Side-chain changes in a nanobody modelled against a DUF2251 domain protein

The starting design was a 124-residue nanobody (VHH), placed against a DUF2251 domain-containing protein from Mycobacteriales mainly through its CDR2 and CDR3 loops. All structures and binding effects were computed, and none was measured.

Target: MSWFHPVEEHQVGAILGYQDEYPGTRYLIAFADGESYVCVYFTSYESENGGEVGVEMYDPEYDEFYVVSFDIVGVIANGNWRYNDTLSVDYRDFPVKITDVDTGATIYPESATTR

Starting design: QVQLVESGGGLVQAGDSLRVSCAGSGFTFSSYGVGWFRQAPGKEREFVASITLDGNRAYADSVRGRFTISRDNAESMMYLQMNSLKPEDTAVYYCAAKRGGYSEVLRAEYIDYWGQGTQVTVSS

Numbering is sequential along each chain rather than by an antibody scheme. CDR2 lay along target residues 45–51, where binder R57 formed backbone hydrogen bonds and a salt bridge with target E48. In CDR3, binder K98, E104 and R107 paired with target D85, R92 and D71, respectively. Each design was made from, and compared with, the best one so far, termed the reference.

1. D54K/Y102G/E104D likely made a tighter binder than the starting design. In CDR3, G102 exchanged the tyrosine's packing against target R82 for backbone hydrogen bonds to target S88. The shorter D104 gave up contacts with target Y45, S47 and R92, but escaped the like charge of D90 and hydrogen-bonded to S69. In CDR2, the K54 backbone bonded to target R92. The three changes, whose contributions could not be separated, were carried forward.

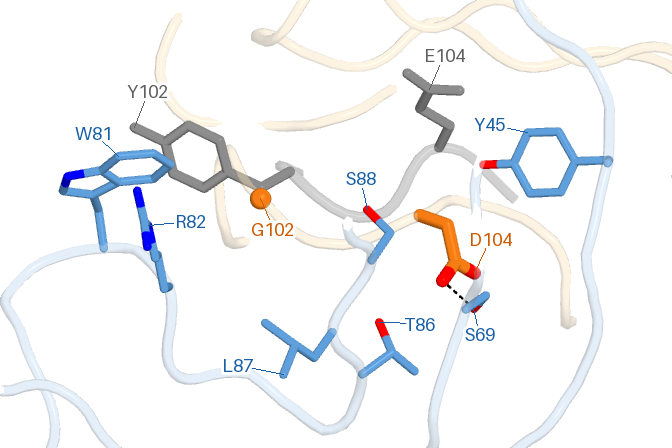
E104D and Y102G near target Y45, S69, R82 and S88, with old side chains gray, new ones orange and target residues blue. Throughout, dashed lines are the polar contacts of just the one model drawn; some don't hold up in repeat predictions, and the text doesn't count them.

2. G101L/G102A/S103R looked like a downgrade in silico and was dropped. In the reference, these CDR3 residues had hydrogen-bonded to the backbone of target W81, S88 and T86, respectively. The variant could not be placed reliably. Larger side chains may have obstructed this close approach or restricted a turn that needed glycine's flexibility.

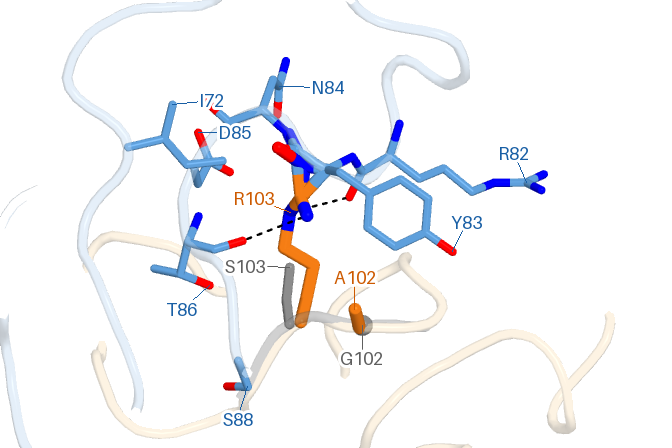
S103R and G102A near target R82, N84, T86 and S88.

3. The I51V/R57G variant probably bound about as well as the reference, which was retained. V51 still rested against target G51. G57 lost the arginine's packing and its salt bridge with target E48, yet kept the backbone hydrogen bonds to S47 and E48, suggesting that the main chain supplied much of this CDR2 contact.

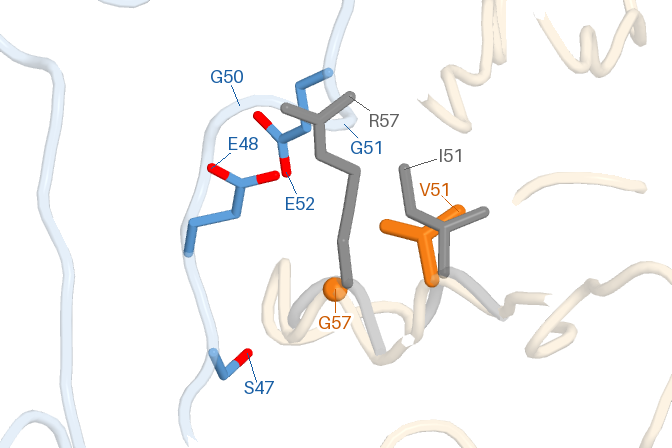
R57G and I51V near target S47, E48 and G51.

4. The binder bearing L106F underperformed the reference in the prediction and was set aside. L106, in CDR3, had lain against target F42, and the model found no dependable placement for the variant. Phenylalanine is also hydrophobic, so its larger, rigid ring may simply have fitted poorly.

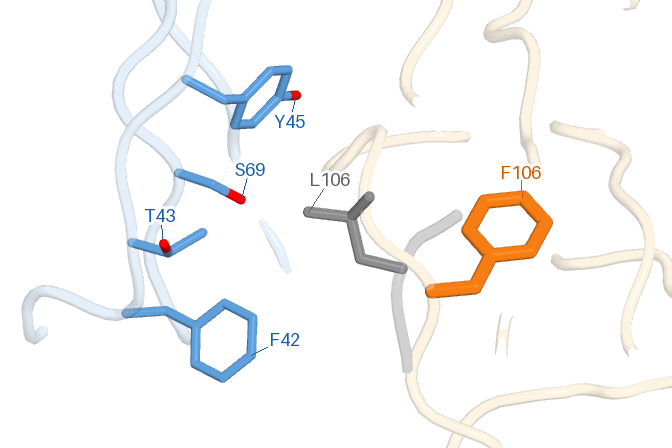
L106F near target F42, T43 and Y45.

5. With Y59F/L106S/R107M, the binder likely ranked far below the reference, and it was discarded. Its position on the target was uncertain. Y59 had only grazed target E48, whereas L106 and R107 had both covered F42, with R107 also paired to D71. Losing hydrophobic cover and a positive charge together was a plausible cause.

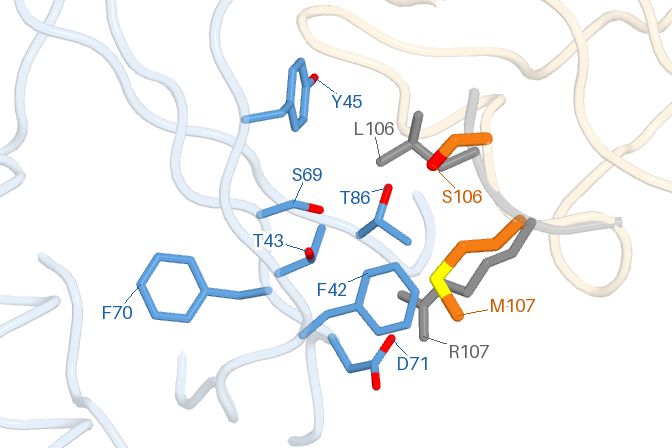
R107M and L106S near target F42 and D71, with the variant laid onto the earlier design's pose.

6. For N56S/R57K, predicted binding suffered greatly, and the reference stood. N56 had contacted target F65 and R92, and R57 had lain along target E48, G50 and G51. No reliable complex emerged. Lysine preserved the charge and design 3 had tolerated glycine at 57, so the contacts offered no simple explanation.

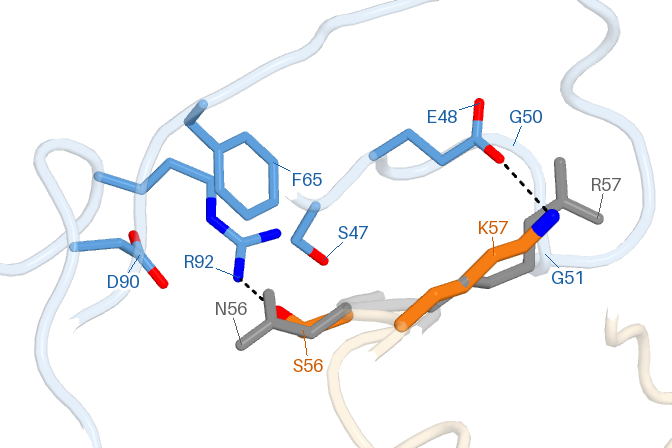
R57K and N56S near target S47, E48, F65 and R92.

7. K98Y/R107Y likely made a much looser binder and was not kept. The two basic CDR3 residues had formed salt bridges with target D85 and D71, and K98 had also bonded to the target N84 backbone. The variant's placement was unresolved, possibly because neutral tyrosines could not complement these acidic residues.

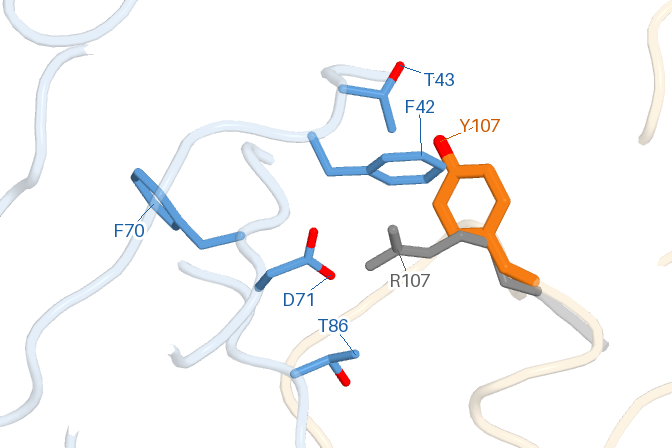
R107Y near target F42 and D71, with the variant laid onto the earlier design's pose.

8. G102K appeared to be a downgrade in silico and was rejected. The lysine lost glycine's backbone bonds to target S88, instead pairing with target D93 and lying against Y83 and the like-charged R82. The binder shifted, and its I51, K54 and N56 lost contacts, although G55 and V105 gained some. A side chain at 102 seemed to hinder the close backbone approach.

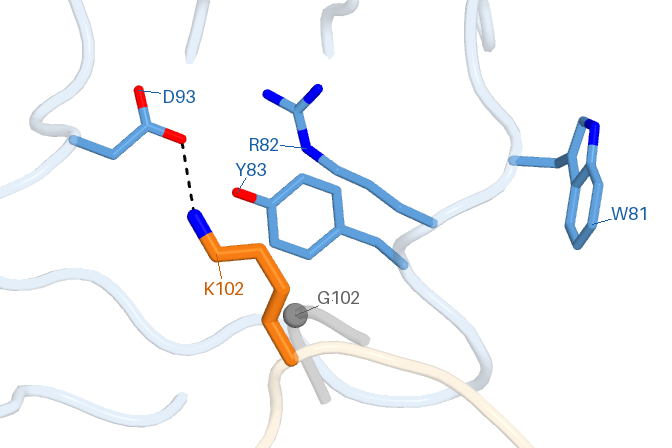
G102K near target R82, Y83 and D93.

9. The G55R/A58G variant probably bound far better and became the reference. G55 had made only glancing contacts, whereas R55 lay against target N49 and E52 and hydrogen-bonded to the N49 backbone. G58 largely gave up alanine's contact with target Y45, while binder framework residues S70 and R71 gained packing against target G51 and E52. A long cation plausibly suited this acidic loop, though neither change was tested alone here.

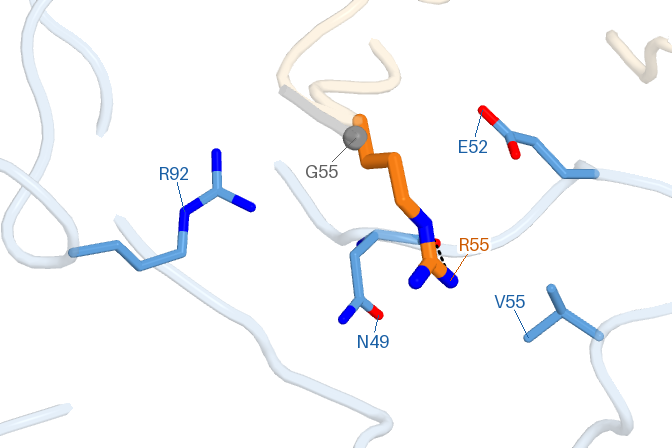
G55R near target N49, E52 and R92.

10. The binder bearing N56S was predicted to outperform the reference and replaced it. By this stage N56 only brushed its target neighbours. The smaller serine hydrogen-bonded to target S47 and nestled against F65, while binder R57 gained a bond to the target G50 backbone. The poor result of design 6 may therefore have reflected R57K or the earlier CDR2 context.

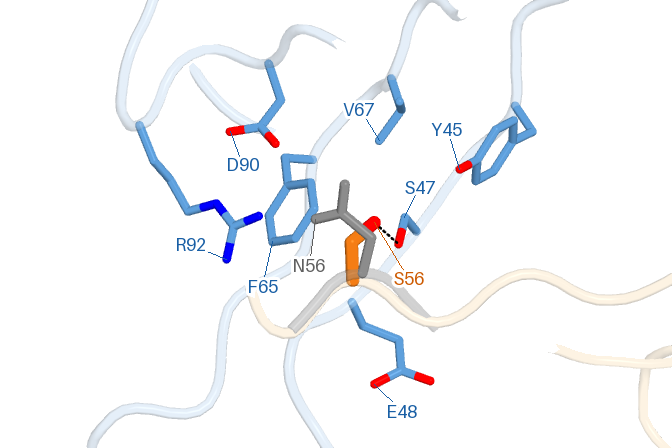
N56S near target S47, E48 and F65.

11. With K54L/G58M, the binder likely ranked far below the reference, which was kept. L54 retained its backbone bond to target R92 but could not reproduce the lysine's hydrogen bond to the target S88 backbone. M58 added packing against target Y45. The lost polar contact, added bulk at 58, or both may have been responsible.

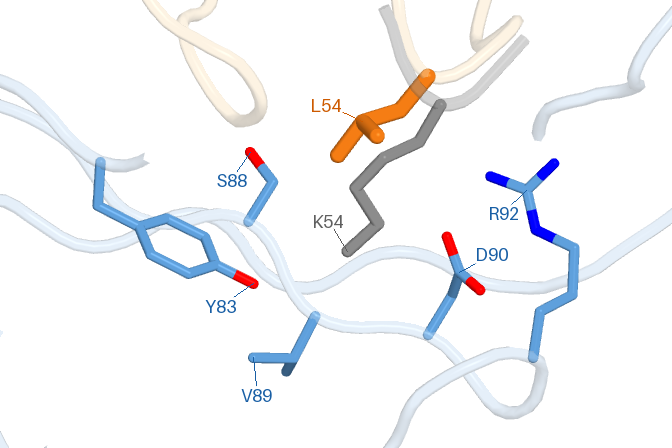
K54L near target S88, D90 and R92.

12. For S103D, computed binding fell sharply, and serine was retained. S103 had hydrogen-bonded to the backbone of target N84 and T86. D103 instead took over target S69 from binder D104, which moved to target Y45 and S47. Binder G102 lost its backbone pairing with target S88, and binder S56 its bond to target S47. Aspartate cannot ordinarily donate a side-chain hydrogen bond, which may have prompted the rearrangement.

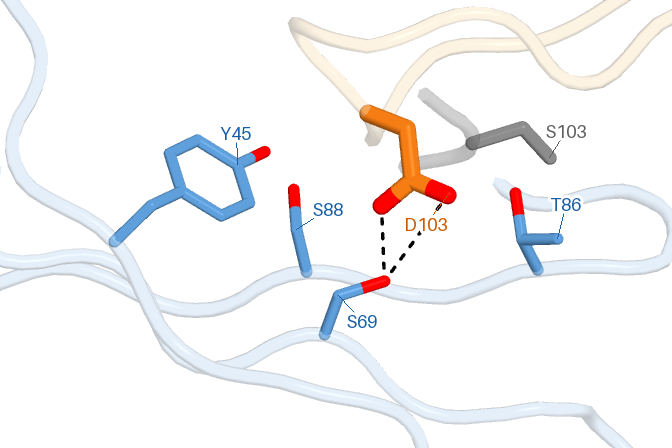
S103D near target S69, T86 and S88, with the old binder laid onto the new pose.

13. Y59L likely made the binder neither tighter nor looser and was not adopted. The CDR2 tyrosine had scarcely reached target E48, and leucine made no persistent contact, consistent with a position at the margin of the interface.

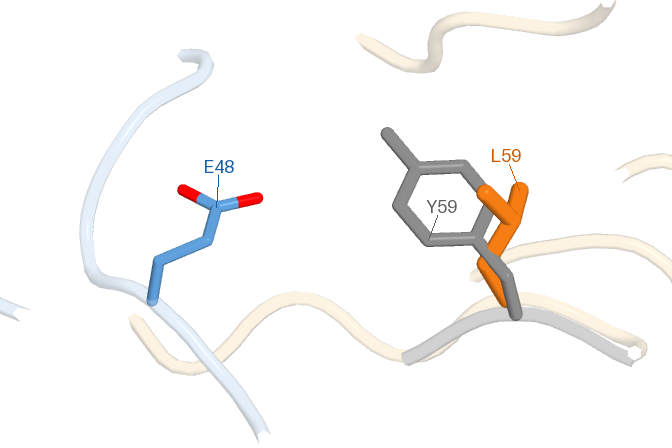
Y59L near target E48.

14. R57Q/R107K looked like a large downgrade in silico and was dropped. Q57 kept the backbone bonds to target S47 and E48 but lost the E48 salt bridge, the G50 hydrogen bond and packing against G51. K107 preserved the contacts with target F42 and D71. Because design 3 had tolerated losing the arginine at 57, albeit in an earlier background, the contacts did not fully explain the drop.

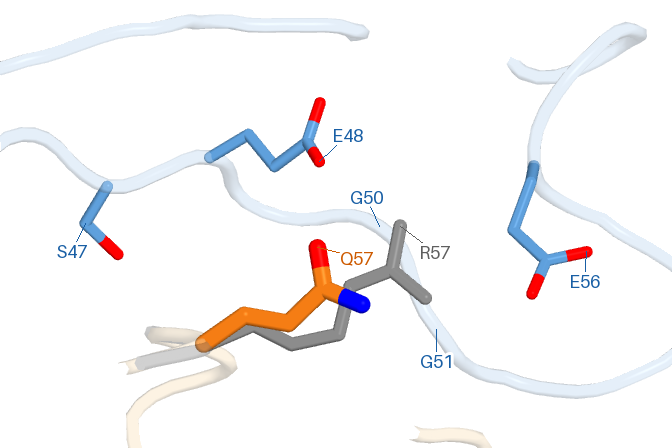
R57Q near target S47, E48, G50 and G51.

15. The R55G/L106I variant probably bound far worse and was discarded. Glycine lost the hydrogen bonds to target N49 and R92 and the salt bridge that R55 by then made with target E52. I106, like leucine, contacted target F42 and Y45. Together with design 9, this pointed to R55, although a cost from the branched isoleucine could not be excluded.

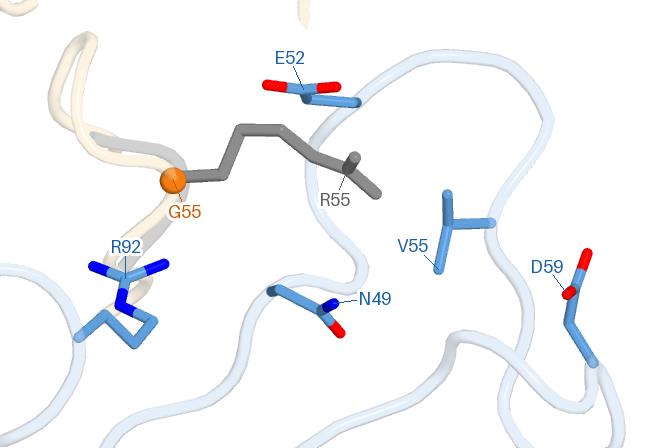
R55G near target N49, E52 and R92.

16. The binder bearing Y59V/D104L greatly underperformed the reference in the prediction and was not retained. No trustworthy binding position was found. D104 had hydrogen-bonded to target S69 through a side chain that leucine could not mimic, and had also contacted target T86. Since position 59 had accepted leucine, D104L was the likelier cause.

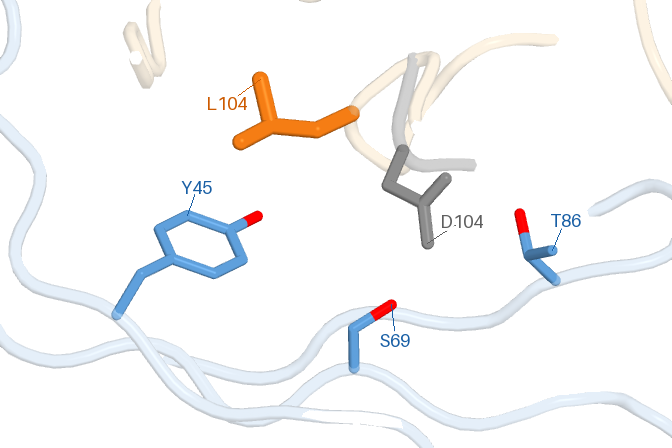
D104L near target Y45, S69 and T86.

The best binder overall was design 10, carrying D54K/G55R/N56S/A58G/Y102G/E104D. It was predicted to bind far better than the starting design, with moderate confidence in the modelled interface.

Final design: QVQLVESGGGLVQAGDSLRVSCAGSGFTFSSYGVGWFRQAPGKEREFVASITLKRSRGYADSVRGRFTISRDNAESMMYLQMNSLKPEDTAVYYCAAKRGGGSDVLRAEYIDYWGQGTQVTVSS

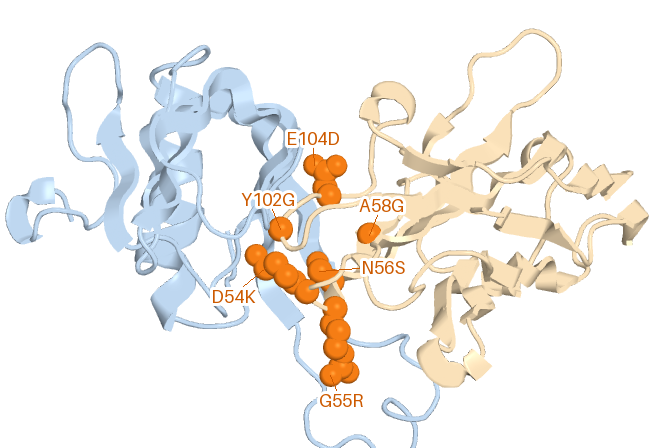
The final complex, with the target pale blue, the binder pale orange and side chains that differ from the start shown as orange spheres.

The predictions favored a binder that combined close backbone contact with positive charges facing the target's acidic residues. In CDR2, this meant arginine at 55 for target N49 and E52, serine at 56 for target S47 and F65, and backbone pairing from 57 to target E48. Lysine at 54 and glycine at 58 accompanied the gains but were never isolated. In CDR3, the favored pattern was glycine at 102 against target S88, serine at 103 for the target N84 and T86 backbone, and aspartate at 104 for target S69. Leucine at 106 covered target F42 and Y45, while K98 and R107 met target D85 and D71.

The predictions disfavored lysine at binder position 102, aspartate at 103 and phenylalanine at 106, each tested alone. Combined changes also argued against enlarging positions 101–103, placing leucine at 54 or 104, removing the charges at 55, 98 or 107, and assuming that lysine could stand in for arginine.